The target was acyl carrier protein from Pseudoxanthomonas.

Target sequence: MNEKDRILDRLRTMLQERFDADPNQVTEETKLSQLGVDSILMADMMIDIESDLDFTFKTLDLPKNPSVGDVVRLIQESMQPAG

Starting nanobody binder, numbered sequentially: DVQLVESGGGLVQAGGSLRLSCAASGFTDLPDLMYWGRQAPGKGREWVSGISWDGSVIAYASSVKGRFTISRDNAKNTLYLQMNNLKPEDTALYYCVKMVIDEDDETGRIIFTLYWGQGTQVTVSS

Backbone model:
Amino acid sequence: MNEKDRILDRLRTMLQERFDADPNQVTEETKLSQLGVDSILMADMMIDIESDLDFTFKTLDLPKNPSVGDVVRLIQESMQPAG
Amino acid sequence: DVQLVESGGGLVQAGGSLRLSCAASGFTDLPDLMYWGRQAPGKGREWVSGISWDGSVIAYASSVKGRFTISRDNAKNTLYLQMNNLKPEDTALYYCVKMVIDEDDETGRIIFTLYWGQGTQVTVSS
Repeated sequence: MNEKDRILDRLRTMLQERFDADPNQVTEETKLSQLGVDSILMADMMIDIESDLDFTFKTLDLPKNPSVGDVVRLIQESMQPAG
Repeated sequence: DVQLVESGGGLVQAGGSLRLSCAASGFTDLPDLMYWGRQAPGKGREWVSGISWDGSVIAYASSVKGRFTISRDNAKNTLYLQMNNLKPEDTALYYCVKMVIDEDDETGRIIFTLYWGQGTQVTVSS
């Protein structure tokens, strides 16, 4: 399982646990607003995933109405070594 | 510019209590989320408890639920953690985090800015 799939699976679990989202219906295209996740709840989720995956977000910049895929990419960017 | 300073840690006997404080300097009018994390020797970081700026979202890790109480005083820009019935497994470096949420009207993007404290040591003896 690659890093992206691992991150997505962790997000699905958190979304199920925190927001009762069906993980089978969560894809990269799913908008967080469709799951009832506003920006404060999204921030809470993102802090939780820092602890779960043992990393630190460097800079968090997301498009308006972000998708699950947008969060996955942000996590991947934050976990990559600077070079 | 926000800086976070934790205090209130120390050595306490099992069953005892401590109250941690996290004083934030600097100010924004933007909503935030603050939380406590901890890291025990030889272990990964563990999320402990979080609270939103208006108190509408409060959560606890299962290992501390019922024993720890998070609160904040927005007038003093300070986050608190009341820890009761402490156990040796609660021994850790406790740190606070503040996540400021800024929706940029011009670009339509949401910017999260994270600030960390350096932590305060809690040691619970048996």

The structures and binding effects reported here, however plausible, were all predicted rather than measured.

The first variant combined Y35W in the binder's CDR1 with R109T and I110V in CDR3. The starting design had no reliable pose, so the old residues had no assignable contacts. Predicted target engagement fell. The variant could not be placed reliably either, leaving the decline unexplained, and the starting design remained the parent.

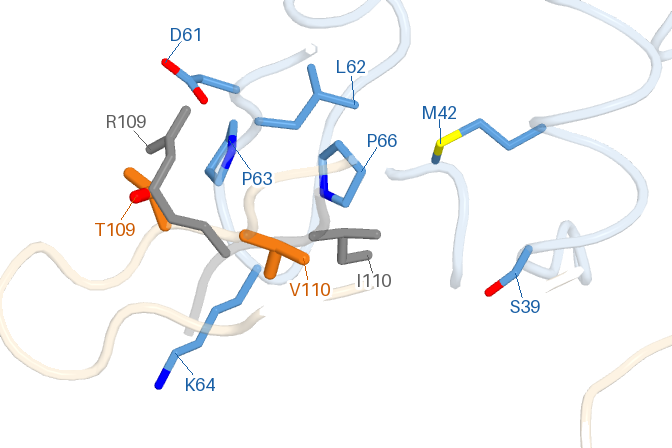
I110V and R109T near target Met42 and Asp61 to Lys64, with old side chains gray, new ones orange and target residues blue. In every panel, a dashed line is a polar contact in that particular model; the description keeps to bonds found in a majority of the models.

G108E replaced a CDR3 glycine whose contacts were likewise unknown. Affinity was estimated to be higher than the parent's, and this variant became the parent. A credible pose emerged, with the backbone of binder Glu108 hydrogen-bonded to that of target Lys64. Since the glutamate side chain made no evident contact, removing a flexible glycine may have helped by steadying the loop.

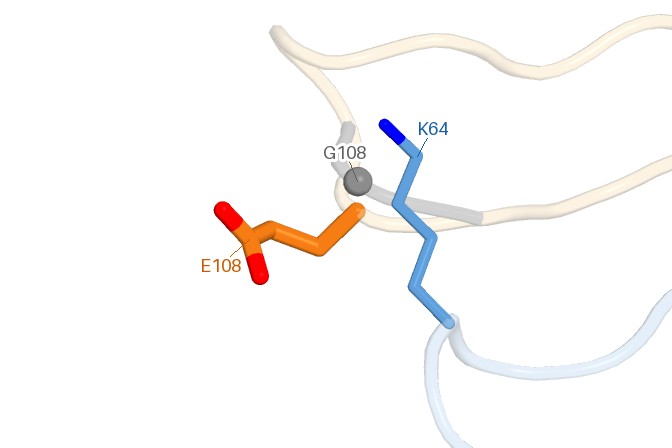
G108E beside target Lys64.

Y35M and D105Q came next. Binder Tyr35 had hydrogen-bonded to target Asp44 and rested against it and Ile47, while binder Asp105 formed a salt bridge with target Lys64. The computed verdict was much poorer binding. No dependable pose remained; losing the tyrosine hydroxyl, the aspartate charge or both could have been responsible.

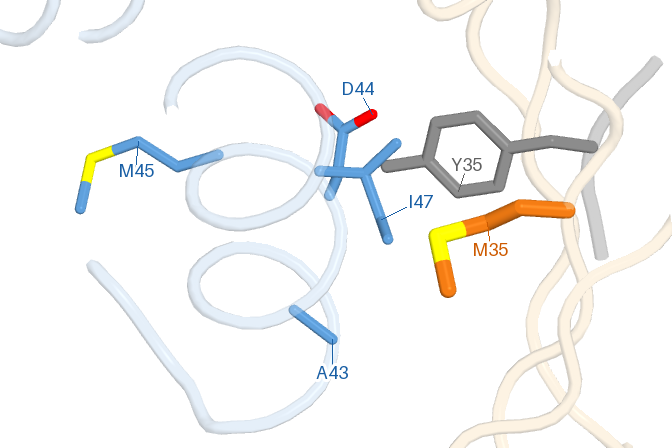
Y35M near target Ala43, Asp44 and Ile47.

L33G, S56G and D105E were tested together. Binder Leu33 had lain against target Ala43 and Asp44, Ser56 in CDR2 grazed target Ile40, and Asp105 paired with target Lys64. Modelled engagement was reduced, and the pose became uncertain. Glycine removed the leucine's packing surface and may have loosened both loops, while glutamate kept the charge at 105 but changed its reach.

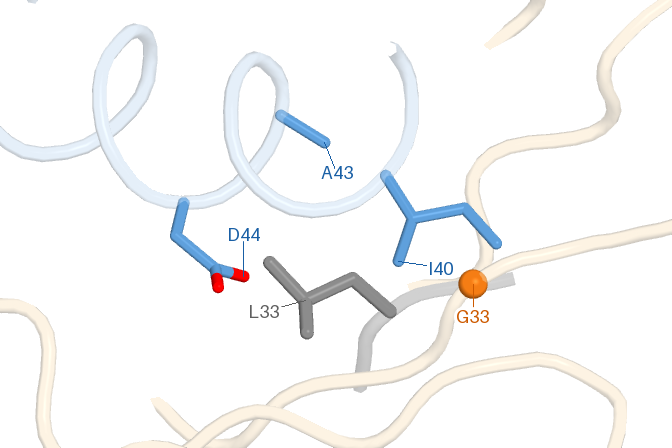
L33G near target Ile40, Ala43 and Asp44.

E103Y and R109Y replaced two charged CDR3 residues. Binder Glu103 had hydrogen-bonded to target Ser39 and paired with Lys64. Binder Arg109 lay along target Asp61, Leu62 and Pro63, holding Asp61 by a salt bridge and a hydrogen bond. Estimated affinity was far below the parent's. No reliable pose was found, perhaps because bulky, neutral tyrosines fitted these polar sites poorly.

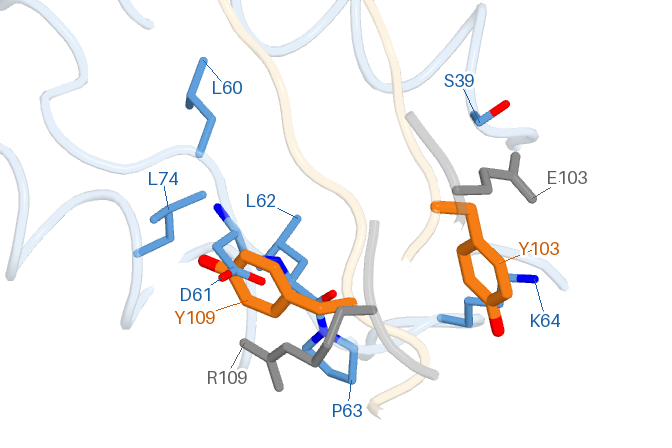
R109Y and E103Y, laid onto the parent's pose, near target Ser39 and Leu60 to Lys64.

D104Y and E108F altered the same loop, where binder Asp104 had brushed target Lys64 and Glu108 bonded to its backbone. Binding was predicted to worsen greatly. The variant had no trustworthy pose. Phenylalanine could in principle make the same backbone bond, so altered loop shape or lost negative charge near the lysine seemed likelier causes.

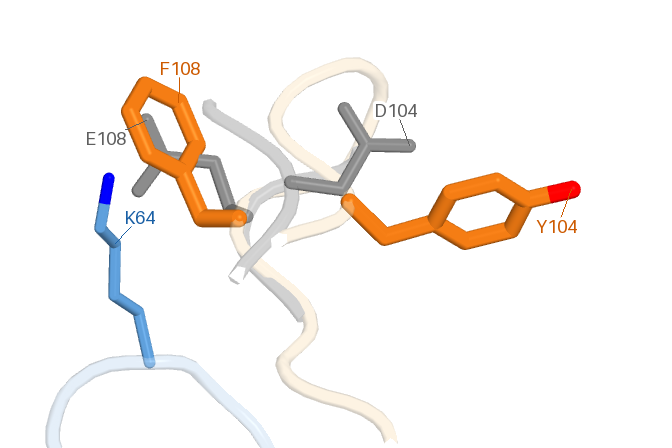
E108F and D104Y around target Lys64.

Another variant carried D32E, I111E and L114R. Binder Asp32 had no stable contact, Ile111 rested on target Asp61, and Leu114 only skimmed target Ile47, Glu50 and Leu60. Predicted engagement improved, making this the parent. Binder Arg114 formed a salt bridge with target Glu50 and lay against Leu60, while Glu32 stayed free and Glu111 grazed Leu60. Binder Phe112 gained target Met46, although Ile110 lost packing against target Ser39 and Leu62. The new charge pair was an attractive explanation, but it was not tested alone.

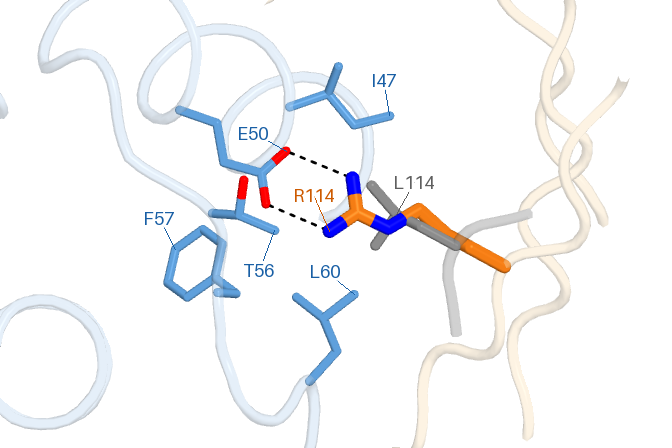
L114R among target Ile47, Glu50 and Leu60.

L33R and R114H changed the binder leucine lying on target Ala43 and Asp44 and the arginine paired with target Glu50. Affinity was estimated to be lower than the parent's. Binder Arg33 made a salt bridge with target Asp44, and Tyr35 hydrogen-bonded to that residue too. However, binder His114 offered target Glu50 only a hydrogen bond, and Phe112 left target Met46. The gains apparently did not offset the losses.

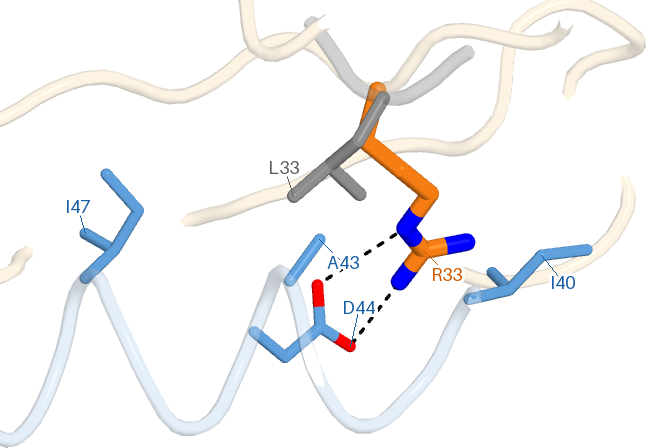
L33R near target Ile40, Ala43 and Asp44.

P31Y, M99I and I110Y followed. Binder Pro31 had grazed target Ile40, and Met99 in CDR3 covered target Ala43 and Ile47. Binder Ile110 lay against target Met42 and Lys64, with a backbone bond to Leu62. The computed verdict was weaker binding. Tyr31 found no steady partner, Ile99 lost target Ala43, and Tyr110 kept the old contacts while adding target Ser39. Binder Glu103 traded its Ser39 bond for a salt bridge with target Lys64, and Phe112 lost target Met46. Branched isoleucine may have fitted the helix less well than flexible methionine.

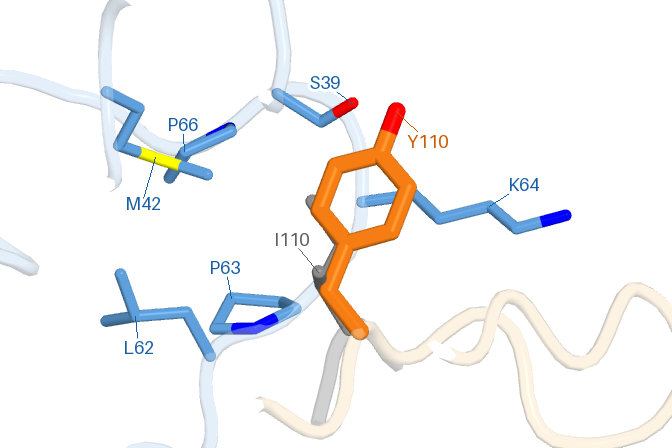
I110Y near target Ser39, Met42, Leu62 and Lys64.

P31I, M99L and R114K revisited the binder positions touching target Ile40, Ala43 with Ile47, and Glu50 with Leu60, respectively. Modelled engagement dropped sharply. Ile31 made no lasting contact, Leu99 held only target Ala43, and Lys114 kept both of the arginine's partners. Binder Leu33, Trp47 and Val57 also lost contacts along the target helix. Again a branched residue at 99 covered less than methionine, possibly unsettling its neighbours.

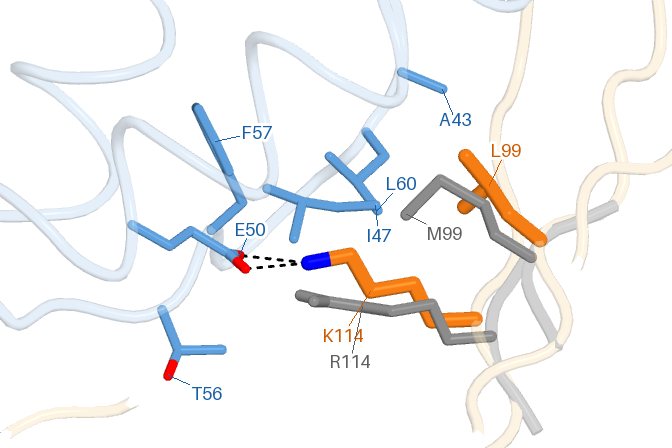
R114K and M99L near target Ala43, Ile47, Glu50 and Leu60.

F112L was paired with R114L. Binder Phe112 had nestled among target Met42, Ala43, Met46 and Leu60, bonding to the Leu60 backbone, and Arg114 had paired with target Glu50. Estimated affinity fell far below the parent's, with no credible pose. An earlier parent had docked with Leu114, which cast suspicion on the loss of the aromatic ring without isolating it.

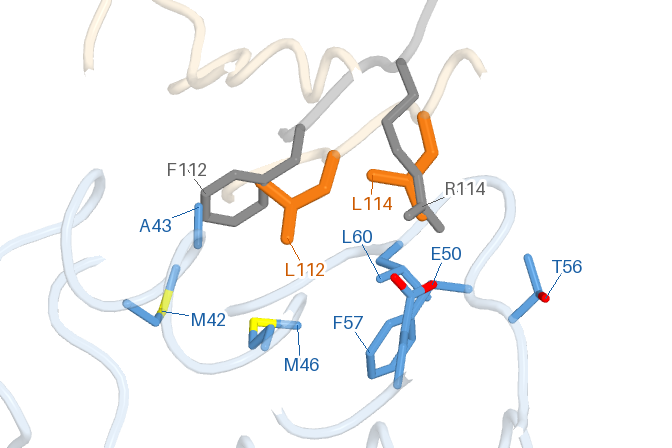
F112L and R114L near target Met42, Met46, Glu50 and Leu60.

R109H alone replaced the binder arginine that lay along target Asp61 to Pro63 and formed a salt bridge with Asp61. Predicted binding held about steady, and the parent was retained. His109 kept the packing and hydrogen-bonded to target Asp61 and the Leu62 backbone. The salt bridge therefore appeared dispensable when other polar contacts took its place.

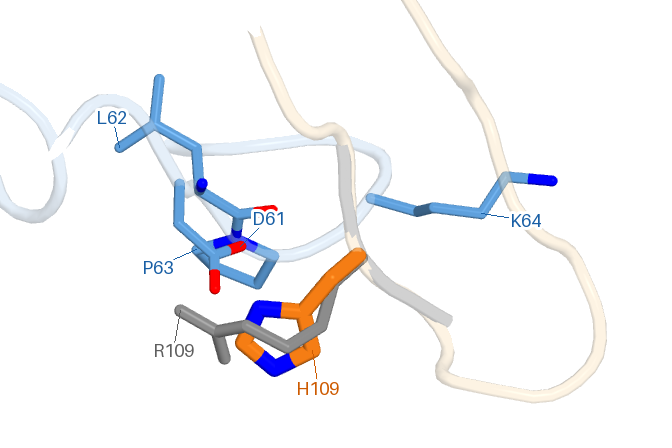
R109H beside target Asp61, Leu62 and Pro63.

L30G and W53D changed binder Leu30 in CDR1, which had no stable contact, and Trp53 in CDR2, which only brushed target Ile40. Computed engagement improved, and both substitutions were carried forward. Neither new residue touched the target consistently, so the contacts did not explain the gain.

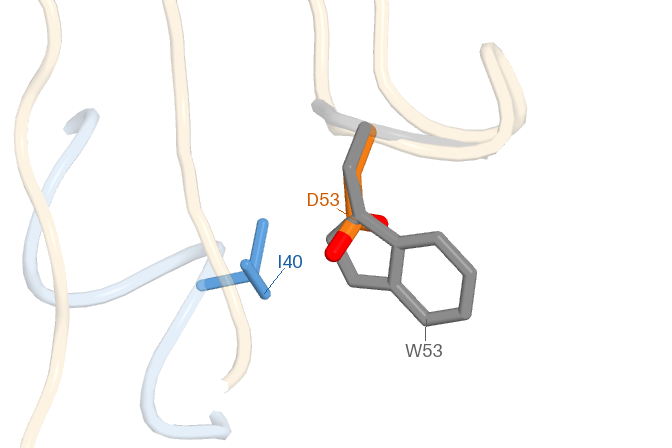
W53D near target Ile40.

Y35H, F112L and R114E were then combined. Binder Tyr35 had rested on target Ile47, Phe112 occupied the patch around target Met42 and Met46, and Arg114 paired with target Glu50. Affinity was estimated to be much lower than the parent's. His35 kept its contact, but Leu112 lost target Met42 and Ala43, and Glu114 put a negative charge beside target Glu50. An underfilled patch and charge repulsion probably both contributed.

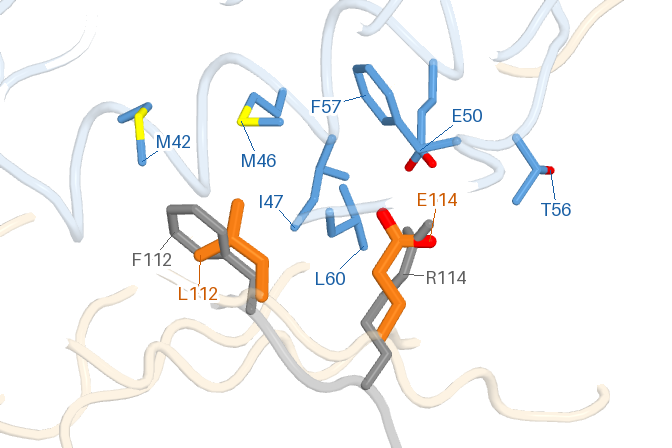
F112L and R114E near target Met42, Met46, Glu50 and Leu60.

P31L and F112Y changed the binder proline grazing target Ile40 and the phenylalanine in the methionine patch. The predicted verdict was poorer binding. Binder Leu31 and Ser52 now lay against target Ile40, but Tyr112 lost target Met42 while keeping its other contacts. The added hydroxyl may have suited this nonpolar site poorly.

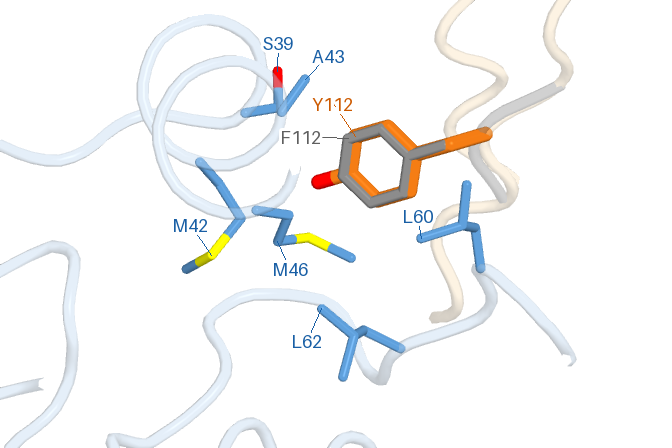
F112Y among target Met42, Ala43, Met46 and Leu60.

E32D, E111T and R114K came together. Binder Glu32 had skimmed target Ile40, Glu111 skimmed target Leu60 and Asp61, and Arg114 engaged target Glu50 and Leu60. Modelled engagement declined. Asp32 changed little, Thr111 hydrogen-bonded to target Asp61, and Lys114 kept the salt bridge but moved from target Leu60 to Phe57 and Lys58. Binder Trp47 lost target Asp48 and Ser51, and Phe112 lost target Met46, suggesting that the new bonds came at the expense of the helical interface.

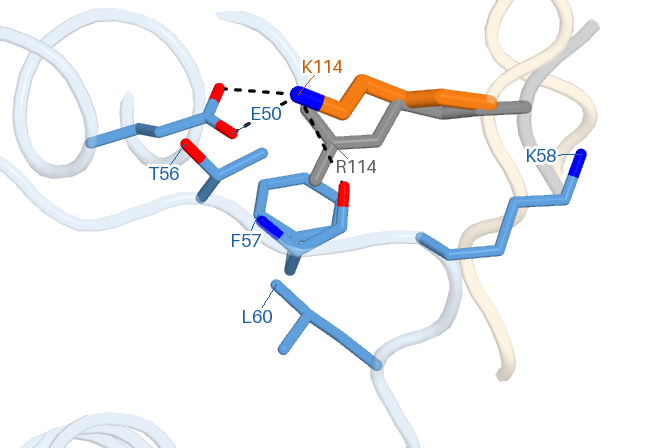
R114K near target Glu50, Phe57, Lys58 and Leu60.

M99D and D105E replaced the binder methionine spanning target Ala43, Ile47 and Leu60 and the aspartate paired with target Lys64. Affinity was estimated to be far lower than the parent's, and no dependable pose remained. Burying a carboxylate against nonpolar residues was probably costly, although D105E had also accompanied an earlier loss of pose.

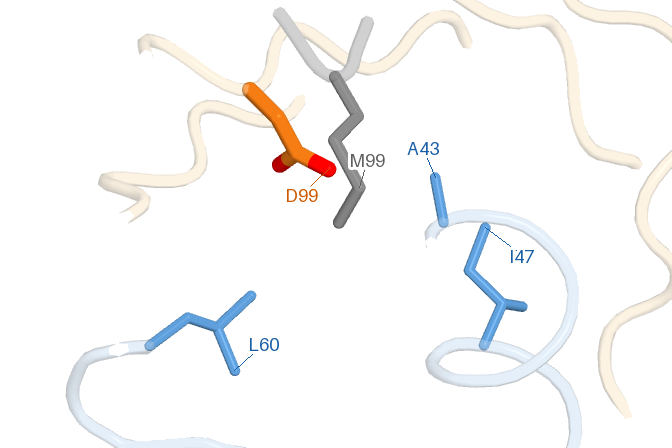
M99D near target Ala43, Ile47 and Leu60.

The best design overall carried L30G, D32E, W53D, G108E, I111E and L114R. It was predicted to bind far better than the start, with a moderately confident interface.

Its sequence was: DVQLVESGGGLVQAGGSLRLSCAASGFTDGPELMYWGRQAPGKGREWVSGISDDGSVIAYASSVKGRFTISRDNAKNTLYLQMNNLKPEDTALYYCVKMVIDEDDETERIEFTRYWGQGTQVTVSS

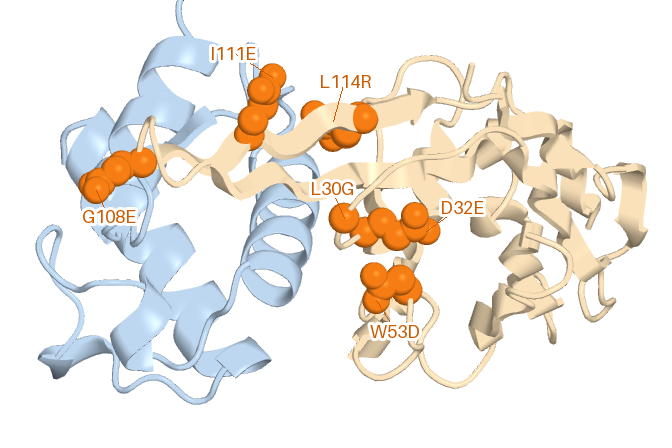
The whole final complex, with the target pale blue, the binder pale orange and side chains differing from the start as orange spheres.

The predictions favored nonpolar cover for the target's helical face from Ile40 to Ile47, supplied by binder Leu33, Tyr35, framework Trp47, Val57, Met99 and Ile101. Flexible methionine at 99 and phenylalanine at 112, set among target Met42, Ala43, Met46 and Leu60, covered more than their replacements. Along target Leu60 to Lys64, the favored arrangement was backbone pairing through binder Glu108, Ile110 and Phe112, with arginine or histidine at 109. Polar partners completed the interface: binder Glu103 for target Ser39, Asp105 for target Lys64, and Arg114 for target Glu50.

The predictions disfavored branched or charged residues at binder position 99, leucine or tyrosine at 112, aromatics replacing the acidic CDR3 residues, and negative charge at 114, where even lysine featured only in poorer variants. Most of these preferences were inferred from combined substitutions and so remained tentative.